# Reading an antibody interface on a bacterial NifU family protein

A glutamate at the start of a helix, carrying a negative charge that any approaching binder must accommodate, marks our site on a bacterial NifU family protein. The binder is an antibody Fv. Every structure and binding outcome here is computed, and none is measured.

Target sequence: MRLFRRRPDPEPLDELSESVKAAVDSIGPYARSHGGAIEFVSVEGRIARVRLKGACKGCPMSDITLRLALEKEMKNRELPIDKVEAV

Starting design: VH: QVQLVQSGAEVKKPGASVKVSCKASGYISPDAFIHWVRQAPGQGLEWIGKIHLKSGRTHFNQKFEDRATLTVDRSTSTVYMELSSLRSEDTAVYYCAKLFLGANNYWGQGTTVTVSS VL: DIQMTQSPSSLSASVGDRVTITCRTSGNIYNYLAWYQQKPGKAPKLLIYNANKLQDAVPSRFSGSGSGTDYTLTISSLQPEDFATYYCQHNYRPPVTFGGGTKVEIK

A model of the two together, with the target as the first chain:
């Protein structure tokens, strides 16, 4: 019998990551109205990472516009994030 | 303004369990965490763990992982911390706190737990 | 785990003195650092958040500075009500840890 160790389940999101994810989720309706989607990926240091989807359908949203909208939303929420990066 | 109100003092014997409640008055975001911190007489602050209010997900200091349980009752806006297999060194004041990184940082009044024979 | 080393553990000072307390971390915490004041029998009180932001209603004689792994709390002119124990704390990622505390006593 060959025994192997299962990878650990992913760590639960930390408090900062949960807050950033909430900000990303709040932009979801805007992205959907333009045929796209936005997903939270991670926070490292003071950088939030997101993934953009569906942006090339009929009315695509540029990643720059959506990224800047999210940066504004996080500033309005007083989150200590300096930059949003699309992955 | 948010207040965190904790249950009253407890006296326990070694080997018993204690369950401390922490009720929020006022609004706390469901994306927030409630932290538990203790302070033994004459000692510093020691983090026990935290619970995410929306999901009930928890993180623990490894020292307490086998003995501490955190739960949330969203209908009453109350978080509970249970510590089992008590020892005399668990004698401390136990605090619940909202320790988010912005200005919204609140502490309960503390609950004294005394473990003695 | 990110360890926090706070110094000094105690100090004696007079009213009017400038007091400096330091907190060094074992890894970068990206300014996710708070300073607390605690008086006997009371819960800790937030003074400084995000390393250098003054909490509302906290006197301006309190200030925070630093970045990376080195952080400082300064009391520019110590007042009688400032005799207390001070703690630093990070909440960058679990486990949350506190500094060992600095007891500020009247000389």
């Amino acid at each position: 019998m060959r025994l192997f160790r299962r990878r650990p389940d992913p760590e639960p999101l930390d408090e900062l990551s949960e807050s950033v994810k909430a900000a990303v989720d709040s932009i979801g309706p805007y992205a959907r109205s333009h045929g796209g989607a936005i997903e939270f990926v991670s926070v490292e240091g003071r950088i939030a990472r997101v993934r953009l989807k569906g942006a090339c359908k009929g009315c695509p949203m540029s990643d720059i516009t959506l990224r800047l909208a999210l940066e504004k939303e996080m500033k309005n929420r007083e989150l200590p994030i300096d930059k949003v990066e699309a992955v | 303004q948010v207040q965190l109100v904790q249950s009253g003092a407890e006296v326990k014997k070694p080997g018993a369990s204690v369950k401390v409640s922490c009720k929020a008055s006022g609004y706390i975001s469901p994306d927030a965490f409630i932290h538990w911190v203790r302070q033994a007489p004459g000692q510093g602050l020691e983090w026990i763990g935290k619970i995410h209010l929306k999901s009930g997900r928890t993180h623990f200091n490894q020292k307490f992982e086998d003995r501490a349980t955190l739960t949330v009752d969203r209908s009453t806006s109350t978080v509970y911390m249970e510590l089992s297999s008590l020892r005399s060194e668990d004698t401390a004041v136990y605090y619940c706190a909202k320790l988010f990184l912005g200005a919204n940082n609140y502490w309960g009044q503390g609950t004294t737990v005394t473990v003695s024979s | 785990d990110i360890q926090m080393t706070q110094s000094p553990s105690s100090l004696s000072a007079s009213v009017g003195d400038r007091v400096t307390i330091t907190c060094r971390t074992s890894g970068n915490i990206y300014n996710y650092l708070a300073w607390y004041q605690q008086k006997p029998g009371k819960a800790p009180k937030l003074l400084i958040y995000n390393a250098n932001k003054l909490q509302d209603a906290v006197p301006s004689r309190f200030s925070g500075s630093g970045s990376g792994t080195d952080y400082t709390l300064t009391i520019s002119s110590l007042q009688p009500e400032d005799f207390a124990t001070y703690y630093c704390q990070h909440n960058y990622r679990p486990p949350v840890t506190f500094g060992g505390g600095t007891k500020v006593e009247i000389k």

H: and L: mark the antibody's heavy and light chains, each numbered sequentially, and unprefixed residues belong to the target. Our glutamate is Glu15, hydrogen-bonded to H:His35 and L:Asn91. Each round mutates the parent, the best design so far.

## Round 1: L:Pro94 to Lys

Problem: Before we order L:Pro94 to Lys, do we expect it to hurt binding?

Solution: No, it is predicted to be essentially neutral. In CDR-L3, proline rests against Asp14, while lysine rests against Pro12 and forms no salt bridge. The trade seems even, and the parent stays.

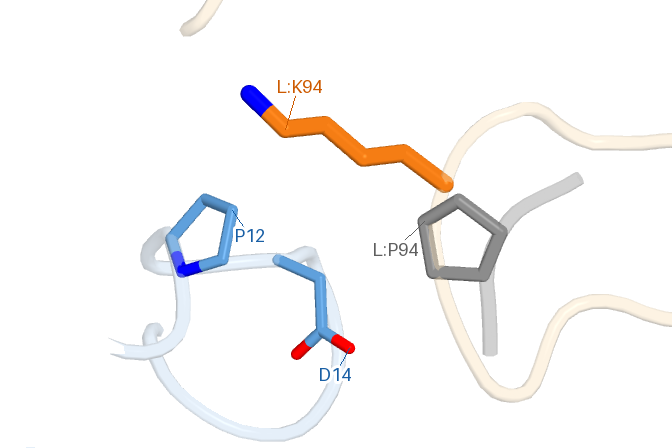
L:Pro94 to Lys near Pro12 and Asp14, with the old side chain gray, the new one orange and target residues blue. In every panel, a dashed line is a polar contact in that particular model; the text follows the consensus of the predictions, so the two can differ.

## Round 2: H:Phe33 to Leu, L:Tyr30 to Leu, L:Asn50 to Gly

Problem: Is this triple variant a gain, a loss or neutral?

Solution: A large predicted loss. In the parent, H:Phe33 (CDR-H1) lies against Glu15 and Glu18, L:Tyr30 (CDR-L1) covers Gly45 and Arg46, and L:Asn50 (CDR-L2) grazes Pro80. The variant cannot be placed reliably. Removing both rings may cost too much packing, but we cannot single out a mutation.

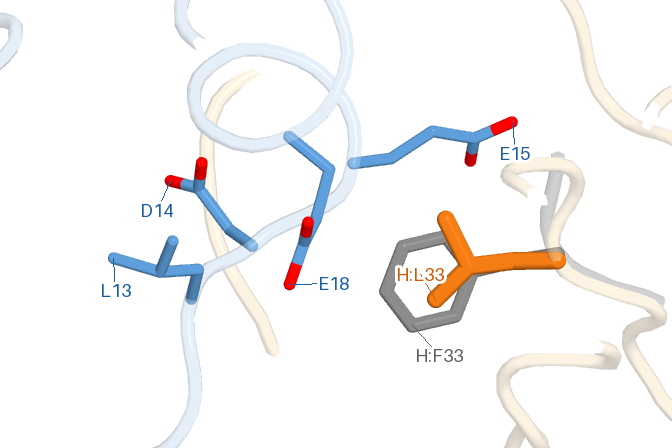
H:Phe33 to Leu, overlaid on the parent's pose, near Glu15 and Glu18.

## Round 3: H:Gly102 to Ala, L:Pro94 to Ser

Problem: Is this pair tolerated without loss of affinity?

Solution: Yes, and predicted affinity even improves. H:102, in CDR-H3, makes no lasting contact as either residue, and serine only brushes Asp14 where proline packed. The contacts do not explain the gain, though loop flexibility may matter. Both mutations carry forward.

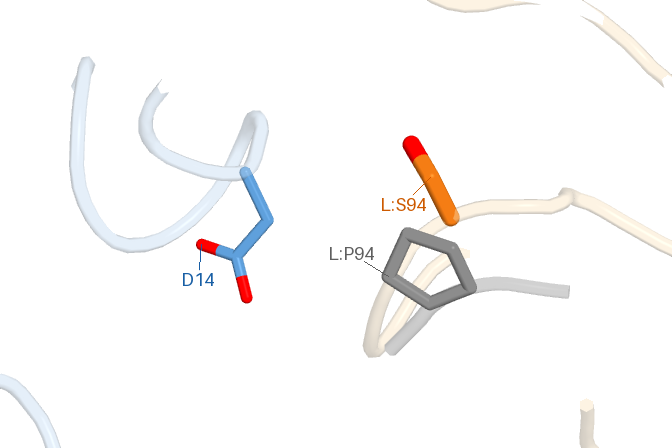
L:Pro94 to Ser beside Asp14.

## Round 4: H:Lys50 to Pro, L:Tyr30 to His, L:Tyr92 to Phe

Problem: If we introduce these three, does binding go down?

Solution: Yes, predicted binding drops sharply, and no dependable pose emerges. In the parent, H:Lys50 (CDR-H2) forms a salt bridge with Glu15, L:Tyr30 covers Gly45 and Arg46, and L:Tyr92 (CDR-L3) hydrogen-bonds to the Gly45 backbone. The lost charge, smaller ring or missing hydroxyl could each contribute.

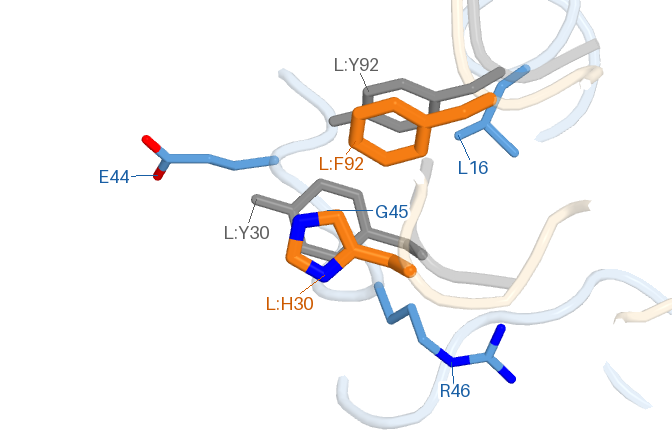
L:Tyr92 to Phe and L:Tyr30 to His, overlaid on the parent's pose, near Leu16, Gly45 and Arg46.

## Round 5: L:Tyr32 to Met

Problem: What is the net effect of L:Tyr32 to Met?

Solution: A net gain in predicted binding. This CDR-L1 tyrosine packs against Leu16 and Pro80 and hydrogen-bonds to the backbone of Gly45 and Pro80. Methionine keeps only the packing, and H:Phe100 loses touch with Ser19 and Leu79. Presumably a flexible, nonpolar chain fits this hydrophobic patch well enough to compensate. This becomes the parent.

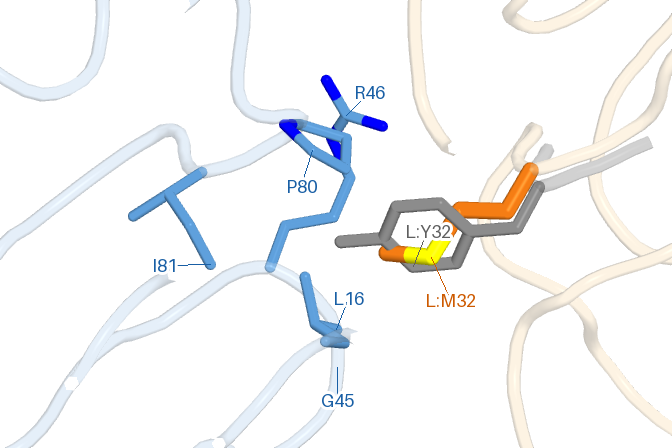
L:Tyr32 to Met among Leu16, Gly45 and Pro80.

## Round 6: H:Asp31 to Tyr

Problem: Would ordering H:Asp31 to Tyr cost us binding?

Solution: Yes, predicted binding suffers. Either residue at this CDR-H1 position touches Ala22, so the ring adds no partner. H:Phe100 regains Ser19 and Leu79, but H:Lys50 and H:His59 release Asp14, and L:Tyr92 loses its bond to Gly45. In this parent, the bulk seems to unsettle other contacts.

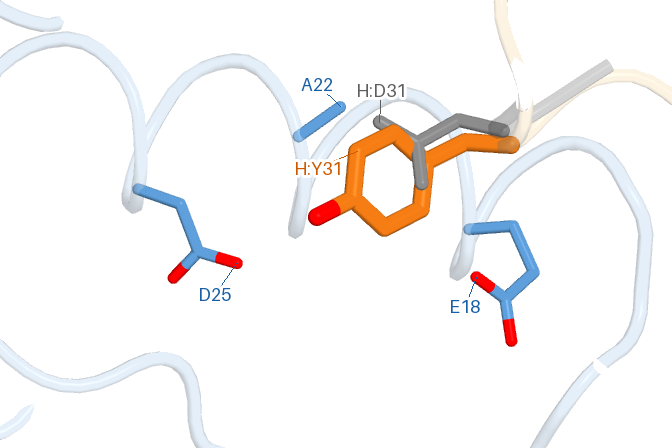
H:Asp31 to Tyr near Glu18, Ala22 and Asp25, with the parent overlaid on the new pose.

## Round 7: L:Tyr49 to Trp, L:Ser94 to Thr

Problem: How would you label this pair: gain, loss or neutral?

Solution: A predicted loss. At framework position L:49, either ring merely skims Glu78. L:Ser94 hydrogen-bonds to Asp14 in the current parent, whereas threonine makes no stable contact, and H:Lys50 loses its salt bridges to Asp14 and Glu15. Threonine's extra methyl may disturb this polar cluster, though tryptophan could share responsibility.

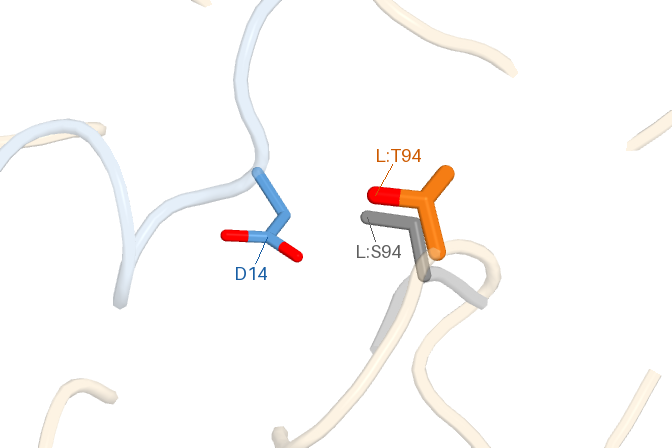
L:Ser94 to Thr beside Asp14.

## Round 8: H:Arg57 to Tyr

Problem: Can affinity withstand H:Arg57 to Tyr?

Solution: No, predicted affinity falls steeply. This CDR-H2 arginine packs against Pro12 and pairs with Glu18. Tyrosine lies along Glu11 and Pro12 but cannot form a salt bridge. The pose shifts, and H:Lys50 parts from Asp14 and Glu15. A long, positive side chain probably suits this acidic stretch better.

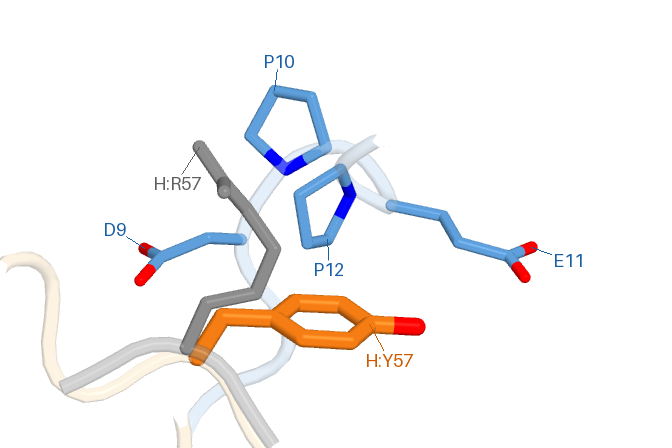
H:Arg57 to Tyr near Pro10, Glu11 and Pro12, with the parent overlaid on the new pose.

## Round 9: L:Asn50 to Gln

Problem: So if we introduce L:Asn50 to Gln, does binding go down?

Solution: No, it is predicted to go up. Asparagine hardly reaches Glu78 and Pro80. Glutamine, one methylene longer, hydrogen-bonds to the Glu78 backbone, and H:His52 now meets Glu18. Extra reach with a neutral amide is the likely benefit. We keep it.

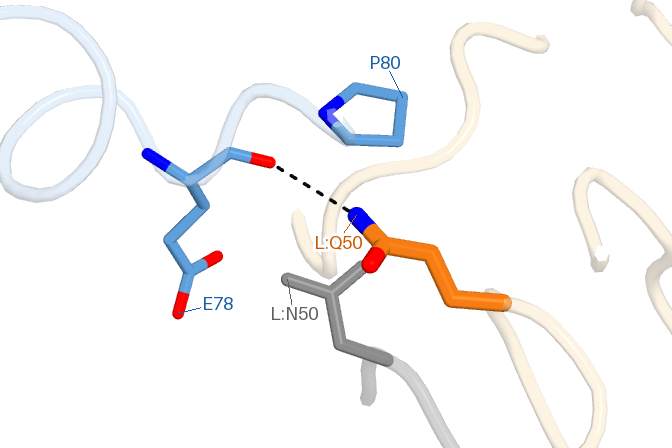
L:Asn50 to Gln near Glu78 and Pro80.

## Round 10: L:Gln50 to Lys

Problem: What net effect follows from L:Gln50 to Lys?

Solution: A large net loss in predicted binding. Lysine keeps the bond to the Glu78 backbone and adds packing there, so the contacts offer no explanation. Perhaps its charge, which finds no salt bridge, is costly to bury.

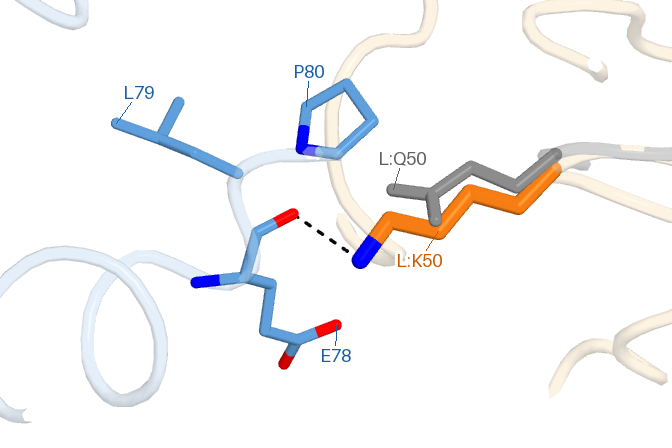
L:Gln50 to Lys beside Glu78, Leu79 and Pro80.

## Round 11: L:Tyr30 to Asn

Problem: Before L:Tyr30 to Asn goes on the order sheet, does it hurt binding?

Solution: Yes, predicted binding suffers badly. Asparagine still touches Gly45 but loses tyrosine's packing and backbone hydrogen bond with Arg46. Heavy-chain contacts with Asp14 and Glu18 also lapse. This lone mutation suggests that the broad ring helps seat the whole Fv.

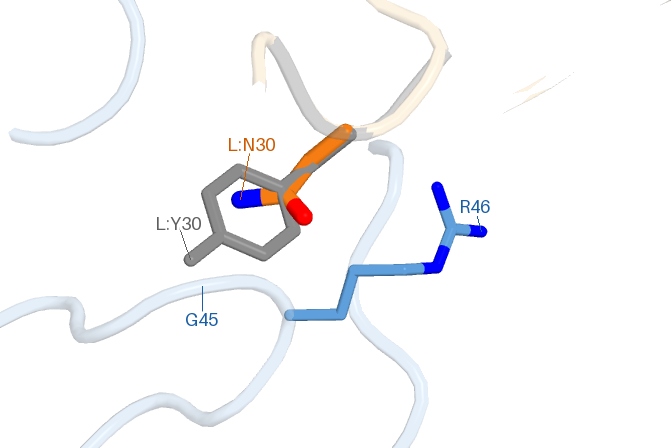
L:Tyr30 to Asn near Gly45 and Arg46, with the parent overlaid on the new pose.

## Round 12: H:Asp31 to Ser, H:Phe100 to Tyr, L:Tyr92 to Val

Problem: Gain, loss or neutral for these three together?

Solution: A loss, by prediction. In CDR-H3, H:Phe100 touches Glu15, Leu16, Ser19 and Leu79, while tyrosine retains only Ser19. Valine gives up L:Tyr92's hold on Gly45, and serine at H:31 only grazes Ala22 and Glu18. Packing thins at every mutated position, so no one change can be blamed.

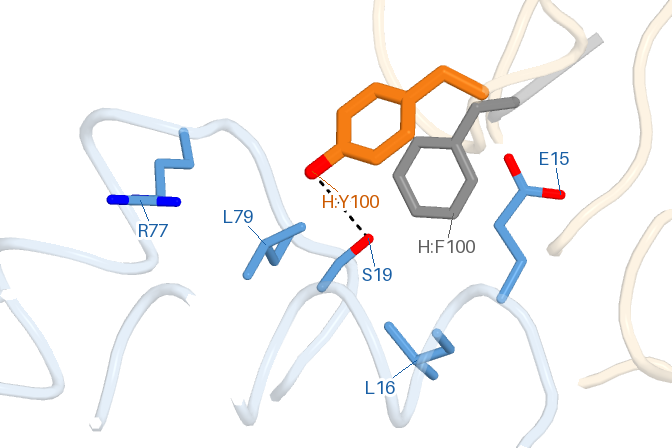
H:Phe100 to Tyr among Glu15, Leu16, Ser19 and Leu79.

## Round 13: H:His59 to Asn

Problem: Is H:His59 to Asn tolerated?

Solution: No, predicted affinity declines. This CDR-H2 histidine hydrogen-bonds to the Leu13 backbone and leans on Asp14, whereas asparagine just brushes Pro12. H:Lys50 and L:Ser94 lose their bonds to Asp14 too. The smaller amide seems unable to support this target loop.

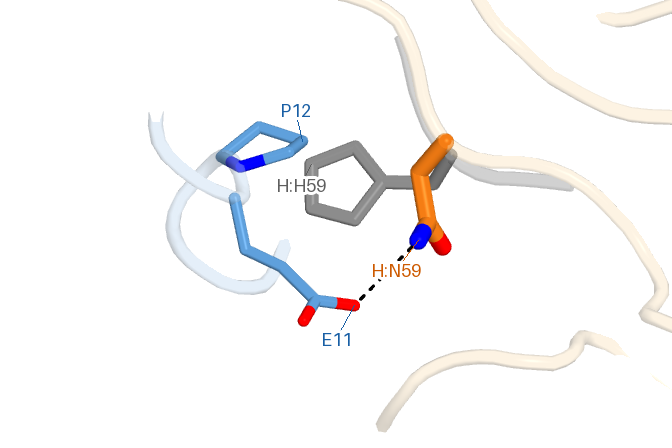
H:His59 to Asn near Glu11 and Pro12, with the parent overlaid on the new pose.

## Round 14: L:Arg93 to Tyr

Problem: If we make L:Arg93 to Tyr, does binding fall?

Solution: Yes, it drops in the prediction. This CDR-L3 arginine has only a glancing contact with Asp14, and tyrosine has no steady partner. L:Tyr92 gains Leu16, but heavy-chain packing against Asp14, Glu18 and Ala22 is lost. Positive charge near an acidic loop may help even without a salt bridge.

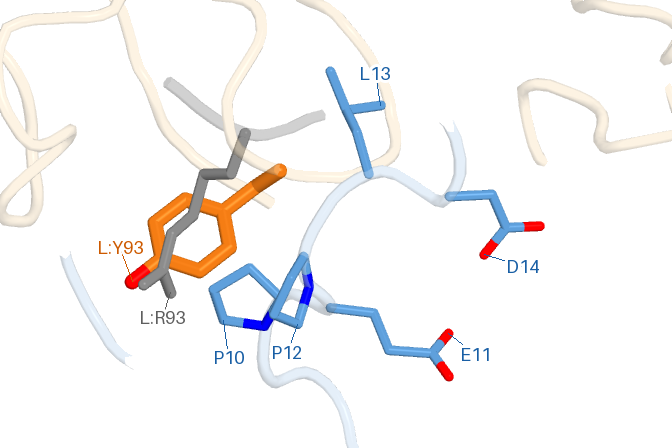
L:Arg93 to Tyr beside the target loop from Pro10 to Asp14.

## Round 15: H:Phe33 to Ile, H:Phe100 to Lys, L:Asn91 to Ala

Problem: What is the net effect of this trio?

Solution: A large net loss in predicted binding. Isoleucine keeps Glu15 but loses Glu18, lysine retains none of H:Phe100's contacts, and alanine cannot make the CDR-L3 asparagine's hydrogen bond to Glu15. Salt bridges to Glu15 and Glu18 also break. Together, the mutations appear to strip Glu15 of much of its support.

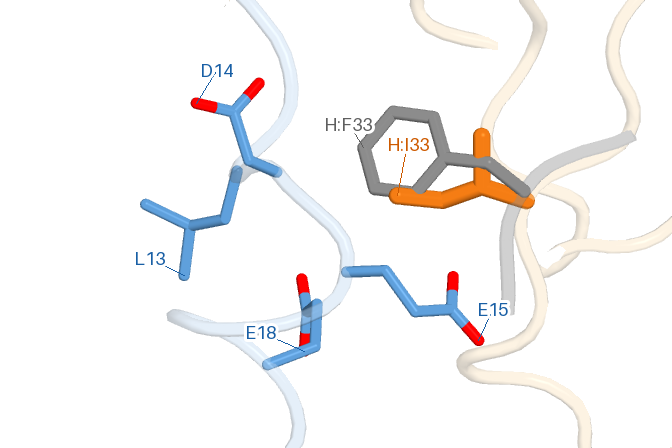
H:Phe33 to Ile near Glu15 and Glu18, with the parent overlaid on the new pose.

## Round 16: H:Asp31 to Asn, L:Tyr30 to Arg

Problem: Should we expect this pair to hurt binding if we order it?

Solution: Yes, predicted binding suffers severely, with no trustworthy pose. H:Asp31 touches Ala22 in the parent, and L:Tyr30 covers Gly45 and Arg46. Arginine there would remove the ring and face a like charge. That reading fits round 11, although the two mutations are not separated.

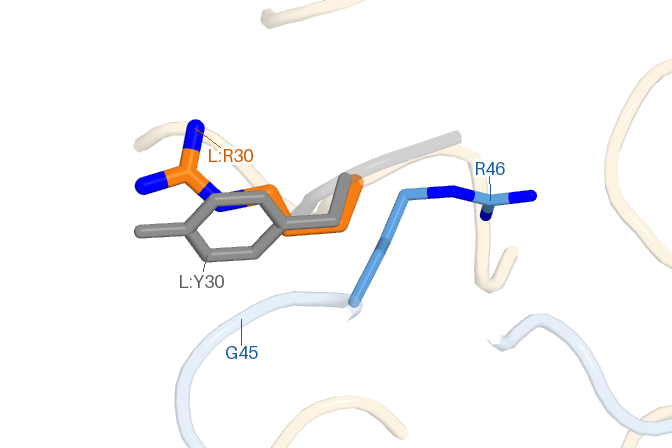
L:Tyr30 to Arg near Gly45 and Arg46.

## Round 17: H:Asp31 to Tyr, H:Phe100 to Gly, L:Asn31 to Glu

Problem: Which label fits this combination: gain, loss or neutral?

Solution: A predicted gain, and all three carry forward. H:Tyr31 now extends beyond Ala22 to Glu18 and Lys21 and hydrogen-bonds to Asp25. In CDR-L1, L:Glu31 turns a faint contact with Arg46 into a salt bridge. Glycine surrenders nearly all of H:Phe100's packing, and H:Lys50 trades its salt bridges for a bond to the Leu13 backbone.

Recall that the same tyrosine fared worse alone. Removing the H:100 ring may let the Fv resettle so that tyrosine lies along the helix, but no variant isolates that effect.

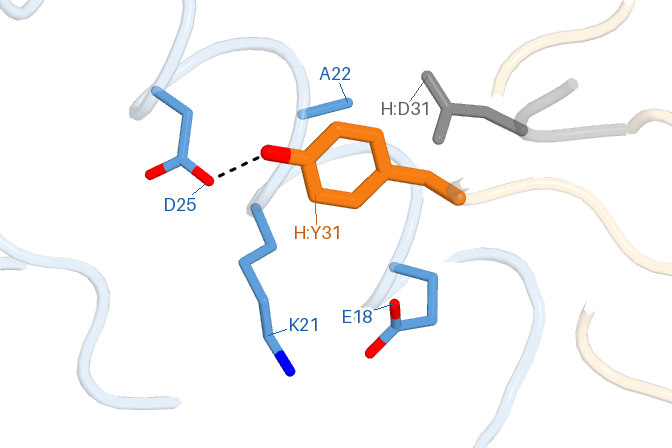
H:Asp31 to Tyr alongside Glu18, Lys21, Ala22 and Asp25.

## What this target asks of a binder

The round 17 design is the overall best, with a confidently modelled interface and far better predicted binding than the start.

Final design: VH: QVQLVQSGAEVKKPGASVKVSCKASGYISPYAFIHWVRQAPGQGLEWIGKIHLKSGRTHFNQKFEDRATLTVDRSTSTVYMELSSLRSEDTAVYYCAKLGLAANNYWGQGTTVTVSS VL: DIQMTQSPSSLSASVGDRVTITCRTSGNIYEMLAWYQQKPGKAPKLLIYQANKLQDAVPSRFSGSGSGTDYTLTISSLQPEDFATYYCQHNYRSPVTFGGGTKVEIK

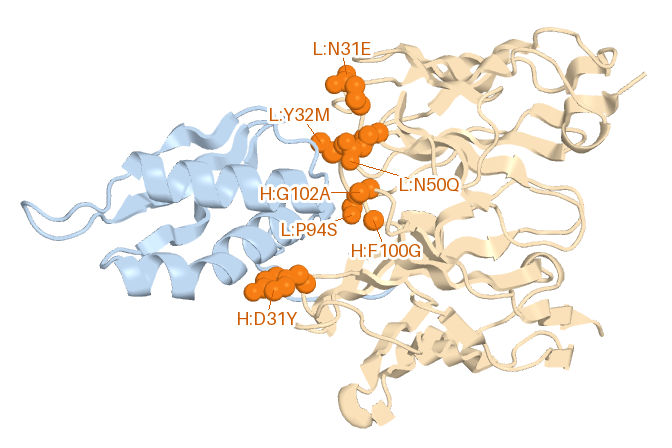
The final complex, with the target pale blue, the binder pale orange and side chains that differ from the start as orange spheres.

The predictions favor surrounding Glu15 with hydrogen-bonding partners, H:His35 and L:Asn91, and with packing from H:Phe33 and H:Leu101. Along the acidic stretch from Pro10 to Glu18, they favor basic or polar side chains with reach: H:Lys50, H:His52, H:Arg57 and H:His59, with L:Arg93 retained.

Gly45 and Arg46 appear to want tyrosine at L:30, and they accommodate an acid at L:31. Leu16 and Pro80 suit a flexible hydrophobe at L:32, while the Glu78 backbone suits a long, neutral amide at L:50. Tyrosine at H:31 is favored only in company with H:Gly100 and L:Glu31.

The predictions argue against replacing L:Tyr30, putting lysine at L:50, shortening H:His59, swapping the arginines at H:57 and L:93 for tyrosine, or removing several of Glu15's partners at once.